The binder covers a helical patch on a PIN domain-containing protein. Arginines cluster at one end of the patch, a glutamate lies at the other, and a largely nonpolar stretch runs between them. All structures and binding effects described here come from computation, and none should be taken as a laboratory result.

The target sequence is: MNIPYLYDTGVLIAIDNDDRRMWARHSLALEDGRDIHIPSVVVSQAWRDSRRQVRLGKFLAGCHVVPVGLETAKTAGILCGKACTSDIVDATVVTMAASLGAIIWTSDPDDIRTLIDAQDIKPAPVIRTV

The starting binder sequence is: QSPFEASDADRFLLEYFAKYADSSDPLLMAAGRFARRTLNTSDSAKRRRYYEKFVKFAGDYLKELQ

On the target, the patch consists of Arg20, Arg21, Trp23, Ala24, Arg25, Ser27, Leu28 and Glu31. The binder meets it with its second and third helices and the loop leading into the second. Each candidate is made from the current lead, the best design so far, and compared with it.

## Positions 6 and 26

What happens with Ala6Pro and Pro26Val? The binder's Ala6 lies in a loop with no lasting target contact, while Pro26, in helix 2, rests against the target's Arg21 and Arg25.

Predicted affinity is higher, and this candidate becomes the current lead. Val26 keeps both arginine contacts and also reaches the target's Ala24, which the binder's Ala30 stops touching. Valine may fit this nonpolar spot better, though Pro6, still away from the target, could contribute indirectly.

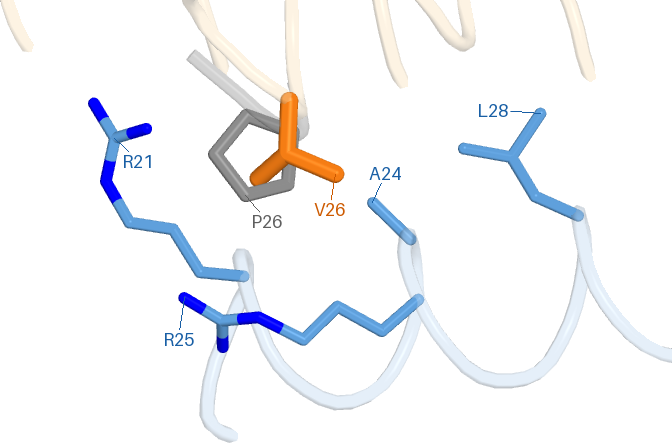
Pro26Val beside the target's Arg21, Ala24, Arg25 and Leu28, with the old side chain gray, the new one orange and target residues blue. Dashes in these pictures mark polar contacts in a single prediction; only those that persist from model to model count as bonds in the text.

## Positions 27, 34 and 37

How does the binder take Leu27Thr, Phe34His and Arg37Met, all in helix 2? Leu27 lies against the target's Arg20 and Arg21, Phe34 covers Ser27 and Glu31, and Arg37 forms a salt bridge with Glu31.

Predicted affinity is far lower, and the binder can no longer be placed reliably. Two hydrophobic side chains become more polar and a charge pair disappears, any of which could be responsible.

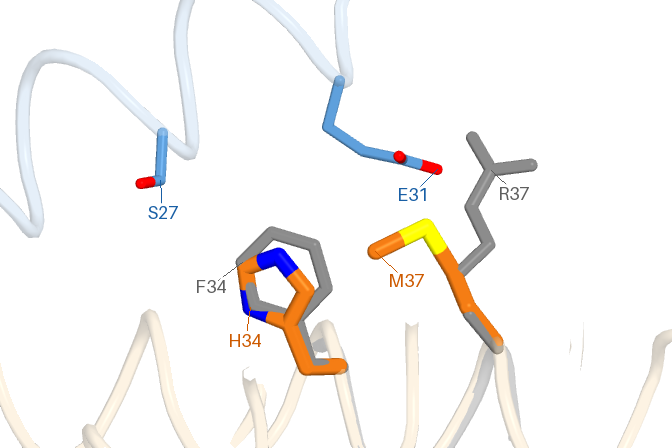
Phe34His and Arg37Met near the target's Ser27 and Glu31, overlaid on the earlier design's pose.

## Positions 30, 34 and 60

What comes of Ala30Leu, Phe34Val and Asp60Gln? Ala30 touches the target's Leu28, Phe34 rests on Ser27 and Glu31, and Asp60, in helix 3, makes a salt bridge with Arg20.

The combination is predicted to destabilize the complex severely, leaving its arrangement uncertain. Leucine may crowd a tight space, valine offers less surface than a ring, and glutamine lacks the charge that complements arginine.

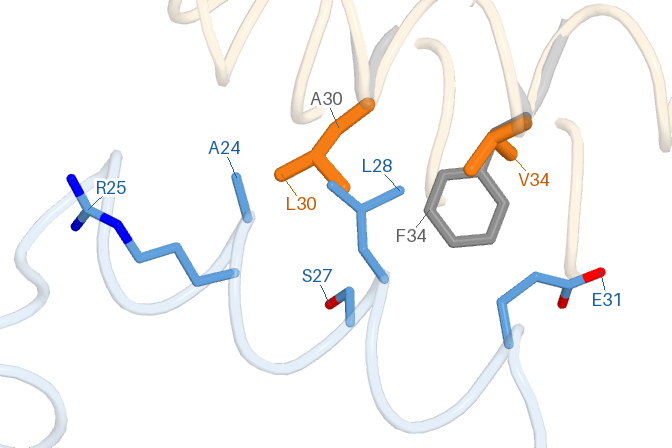
Ala30Leu and Phe34Val on the earlier design's pose, with the target's Ala24, Arg25, Ser27, Leu28 and Glu31.

## Positions 25 and 34

Do Asp25Asn and Phe34Ile make a difference? The loop residue Asp25 pairs with the target's Arg21, and Phe34 sits over Ser27 and Glu31.

This candidate is expected to be a much weaker binder, with no dependable binding geometry. Asparagine keeps aspartate's shape without its charge, while isoleucine keeps phenylalanine's hydrophobicity without its flat ring. At least one of those lost features seems to matter.

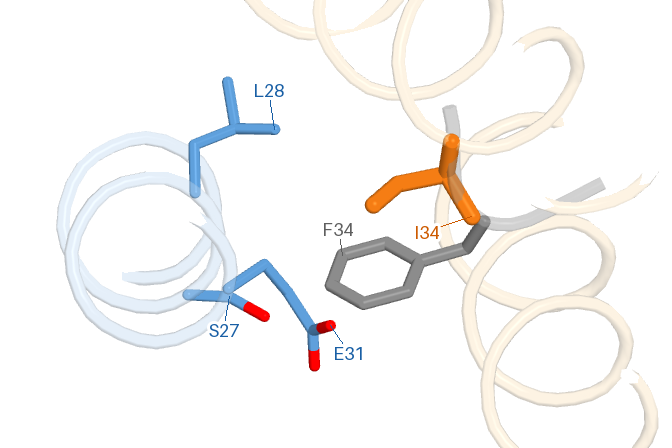
Phe34Ile next to the target's Ser27, Leu28 and Glu31.

## Positions 25, 26 and 64

What follows from Asp25Ser, Val26Phe and Glu64Lys? Asp25 forms a salt bridge with the target's Arg21, and Val26 touches Arg21, Ala24 and Arg25. In the current lead, Glu64 of helix 3 pairs with both Arg20 and Arg21.

Predicted affinity decreases sharply, and no trustworthy complex emerges. Arg21 loses its acidic partners and is offered a like charge, which is a plausible cause. The bulky phenylalanine may also fit poorly.

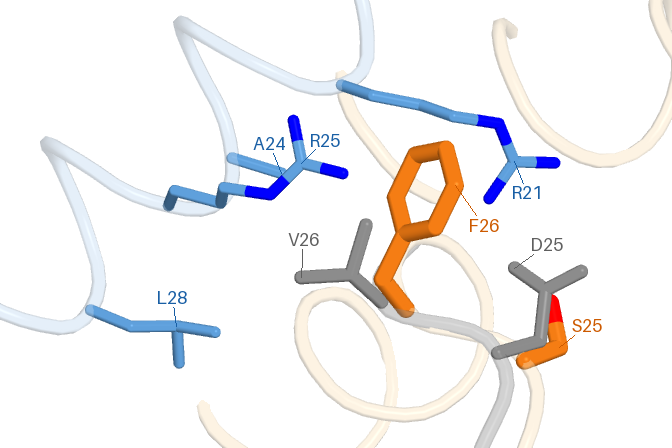
Val26Phe and Asp25Ser superimposed on the earlier design's pose, near the target's Arg21, Ala24, Arg25 and Leu28.

## Positions 60 and 63

What if Asp60Arg and Lys63Glu reverse two charges in helix 3? Both original residues lie against the target's Arg20, Asp60 in a salt bridge and Lys63 as a like charge.

The predicted effect is strongly negative, and the binder's placement becomes unclear. The net charge is unchanged, so location probably matters: an acid at 63 apparently cannot offset an arginine facing Arg20 from position 60.

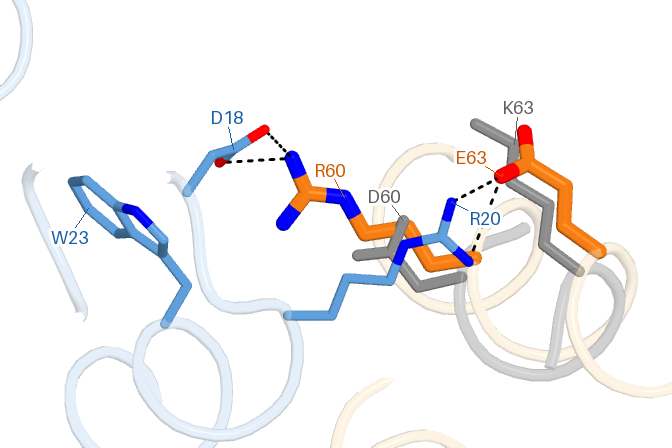
Asp60Arg and Lys63Glu with the target's Asp18, Arg20 and Trp23.

## Positions 37, 45 and 64

How do Arg37Lys, Ala45Val and Glu64Asp fare? Arg37 pairs with the target's Glu31, Ala45 in helix 3 has no consistent target contact, and Glu64 bridges to Arg20 and Arg21.

Predicted affinity increases, and all three mutations pass into the current lead. Lys37 keeps the Glu31 salt bridge, Val45 stays clear of the target, and the shorter Asp64 pairs only with Arg21. The binder's Val26 also loses touch with Arg25. Preserving the charges probably makes these mutations tolerable, but the contacts do not explain the gain.

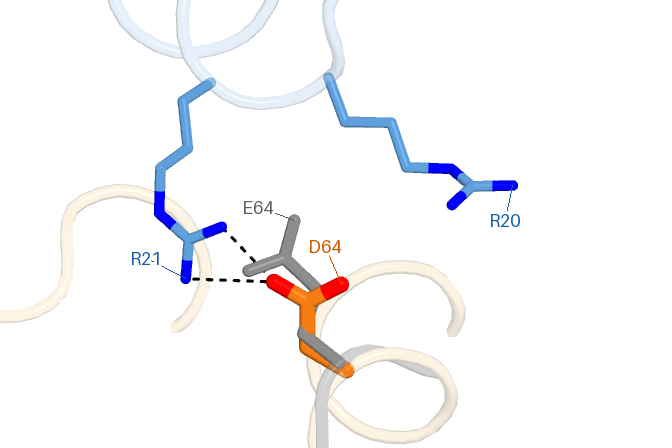
Glu64Asp beside the target's Arg20 and Arg21.

## Positions 30 and 57

What is the effect of Ala30Val with Phe57Asn? Ala30 meets the target's Leu28, while Phe57 extends from helix 3 across Trp23, Ala24 and Ser27.

A much weaker binder is expected, and its position on the target is unresolved. Small, polar asparagine is unlikely to cover the middle of the patch as the ring does. Valine, which is branched and less suited to helices than alanine, may add to the cost.

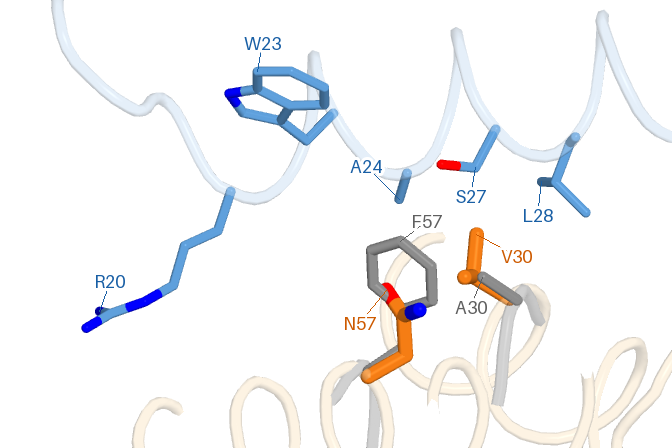
Phe57Asn and Ala30Val laid onto the earlier design's pose, with the target's Arg20, Trp23, Ala24, Ser27 and Leu28.

## Positions 27, 63 and 64

Where do Leu27Ile, Lys63Ala and Asp64Phe take the design? Leu27 leans on the target's Arg20 and Arg21, Lys63 puts a positive charge near Arg20, and Asp64 pairs with Arg21.

Predicted affinity is lower. Ile27 retains leucine's contacts, Ala63 has no lasting contact, and Phe64 settles against Arg20 with no charge to offer Arg21. The binder's Lys56 now sits near Arg20, so one like charge replaces another. The lost salt bridge is a likely contributor.

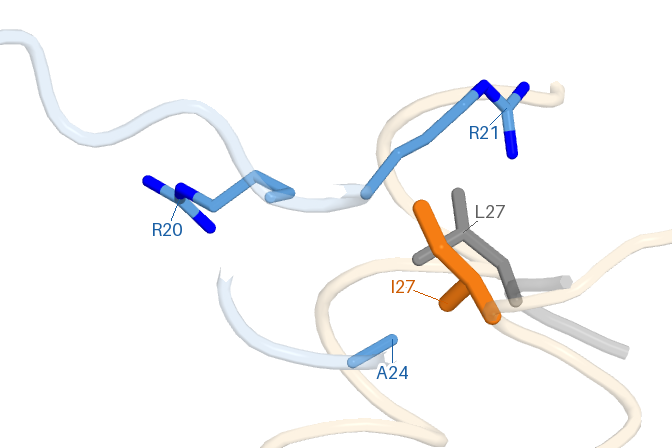
Leu27Ile alongside the target's Arg20, Arg21 and Ala24.

## Positions 29, 34 and 49

What do Met29Ser, Phe34Asn and Arg49Asn do together? Met29 only grazes the target's Leu28, and Phe34 covers Ser27 and Glu31. Arg49 of helix 3 has no persistent target contact in the current lead.

They are predicted to destabilize the complex greatly, and no reliable fit is found. Phe34 has the most direct contact to lose, making it the main suspect, although the other mutations could affect the binder's fold.

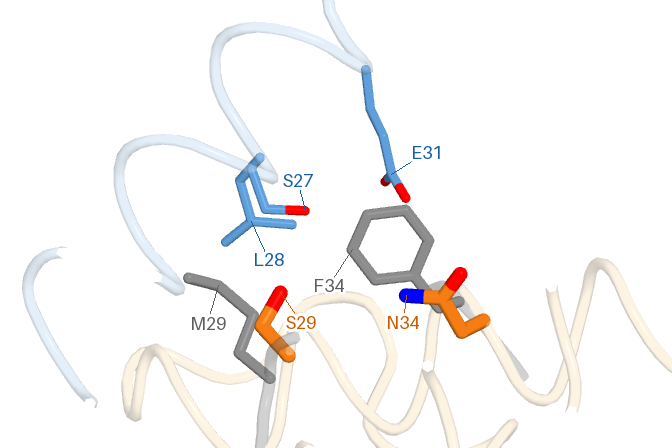
Phe34Asn and Met29Ser near the target's Ser27, Leu28 and Glu31.

## Positions 33, 34 and 37

How does helix 2 respond to Arg33Asp, Phe34Val and Lys37Arg? Arg33 rests on the target's Leu28, Phe34 on Ser27 and Glu31, and Lys37 pairs with Glu31.

Predicted affinity falls steeply, and the binding mode is uncertain. Arginine at 37 makes the salt bridge in earlier designs, so suspicion falls on the other two. Valine removes the ring, while aspartate shortens the side chain over Leu28 and adds negative charge toward the target's acidic end.

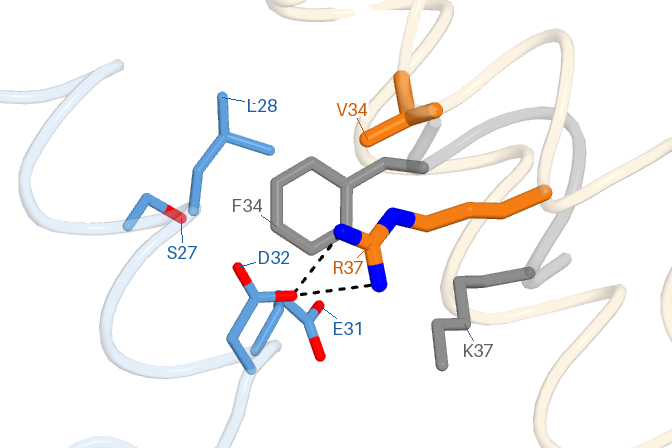
Phe34Val and Lys37Arg with the target's Ser27, Leu28, Glu31 and Asp32.

## Positions 34 and 64

What results from Phe34Lys and Asp64Leu? Phe34 lies against the target's Ser27 and Glu31, and Asp64 makes a salt bridge with Arg21.

Predicted affinity is much lower, with no convincing placement for the binder. Lysine could in principle attract Glu31, but any such benefit appears too small to cover the loss of both the ring and the acid.

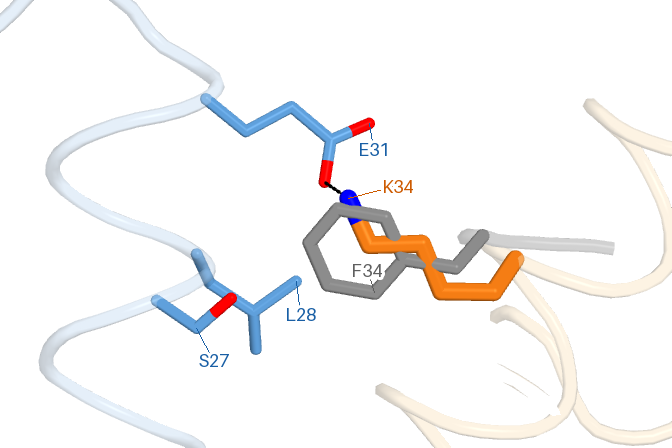
Phe34Lys beside the target's Ser27, Leu28 and Glu31.

## Positions 33 and 60

How about Arg33Ser with Asp60Leu? The long side chain of Arg33 touches the target's Leu28, while Asp60 lies against Arg20 and pairs with its charge.

The predicted effect is heavily negative, and the complex is poorly defined. Serine is probably too short to cover Leu28, and leucine cannot form a salt bridge. Either loss could be the larger one.

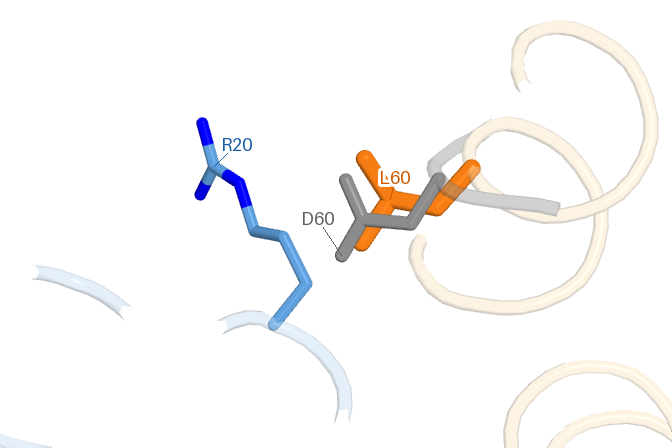
Asp60Leu next to the target's Arg20.

## Positions 37 and 60

What changes with Lys37Arg and Asp60Trp? Lys37 forms a salt bridge with the target's Glu31, and Asp60 forms one with Arg20.

This candidate is expected to be a weaker binder. Arg37 maintains the pairing with Glu31, while Trp60 rests against the target's Arg20 and Trp23. Its broad ring may partly compensate for the missing charge, which could explain why the drop is milder than with the other replacements of Asp60. The return to arginine may also cost something.

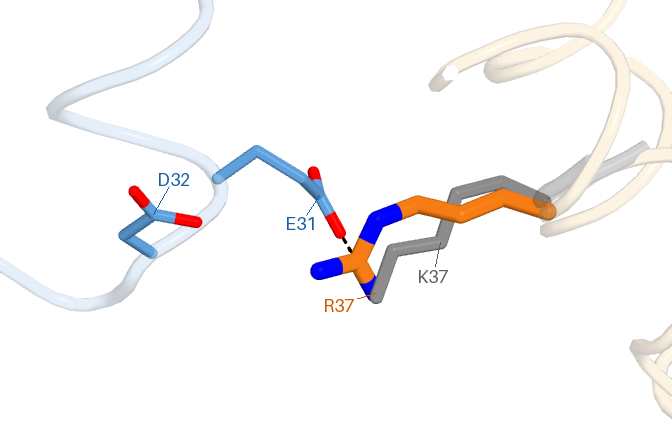
Lys37Arg near the target's Glu31 and Asp32.

## Positions 9, 56 and 64

What do Ala9Asp, Lys56Glu and Asp64Glu bring? Neither Ala9 in helix 1 nor Lys56 in helix 3 contacts the target consistently in the current lead, while Asp64 pairs with Arg21.

The mutations are predicted to stabilize the complex, and the candidate becomes the current lead. Glu56 gains a salt bridge with the target's Arg20, Glu64 keeps the one with Arg21, and Asp9 stays off the interface. The binder's Val26 trades Ala24 for Arg25. The new charge pair is the likeliest benefit, though it is not tested alone.

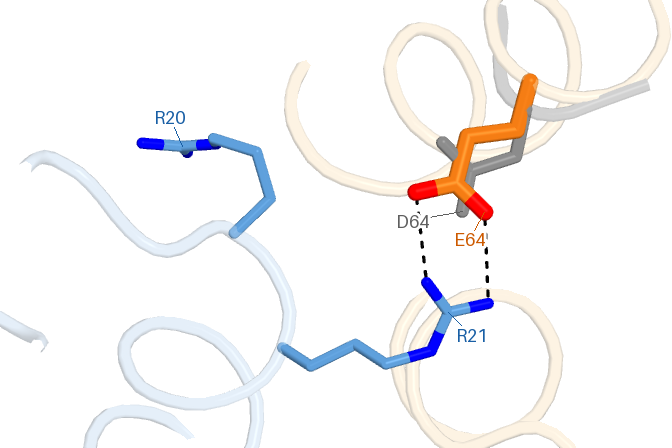
Asp64Glu with the target's Arg20 and Arg21.

## Positions 30, 53 and 57

What is the result of Ala30Met, Lys53Thr and Phe57Met? Ala30 touches the target's Leu28, Lys53 in helix 3 just brushes Ser27, and Phe57 spans Trp23, Ala24 and Ser27.

Predicted affinity decreases greatly, and the binder has no well-supported position. Flexible methionine may be a poor substitute for the ring at 57 and too large at 30, so hydrophobicity alone may not suffice in the middle of the patch.

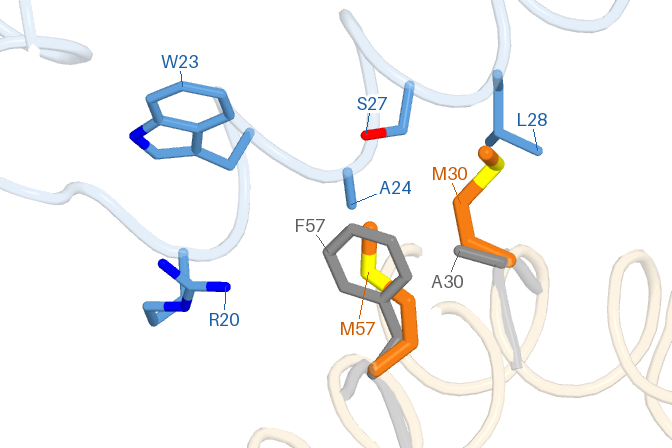
Phe57Met and Ala30Met overlaid on the earlier design's pose, with the target's Arg20, Trp23, Ala24, Ser27 and Leu28.

## What the target wants

The best design overall carries Ala6Pro, Ala9Asp, Pro26Val, Arg37Lys, Ala45Val and Lys56Glu, with position 64 back at its original glutamate. Its predicted affinity is far higher than that of the starting binder, and its interface is modelled with confidence.

Its sequence is: QSPFEPSDDDRFLLEYFAKYADSSDVLLMAAGRFARKTLNTSDSVKRRRYYEKFVEFAGDYLKELQ

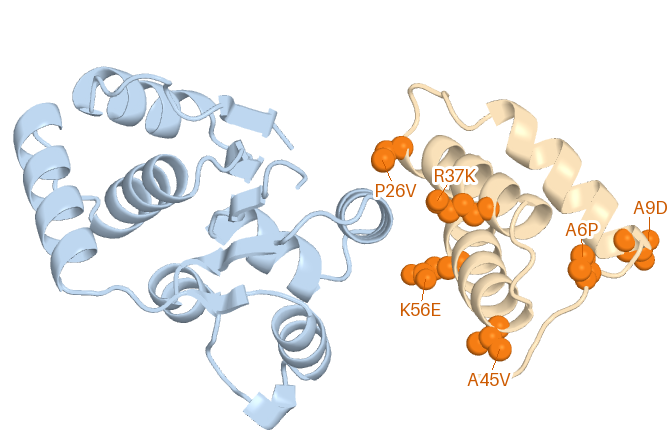
The whole final complex, with the target pale blue, the binder pale orange and side chains that differ from the start as orange spheres.

The predictions favor matching the charge at each end of the patch. The binder's Glu56 and Asp60 pair with the target's Arg20, while Asp25 and an acid of either length at 64 pair with Arg21. At the other end, the binder's Lys37 and Arg49 form salt bridges with Glu31, and Tyr50 makes a hydrogen bond to it.

Between those ends, the predictions favor the binder's aromatic Phe34 and Phe57, a small Ala30 and a long Arg33 against the target's Leu28, and aliphatic Val26 and Leu27 against the arginines. They argue against removing either ring, enlarging Ala30, or giving up the acids at 25, 60 and 64. Because every candidate combines mutations, these preferences are inferred from recurring patterns, with the most repeated support for keeping Phe34 and Asp60.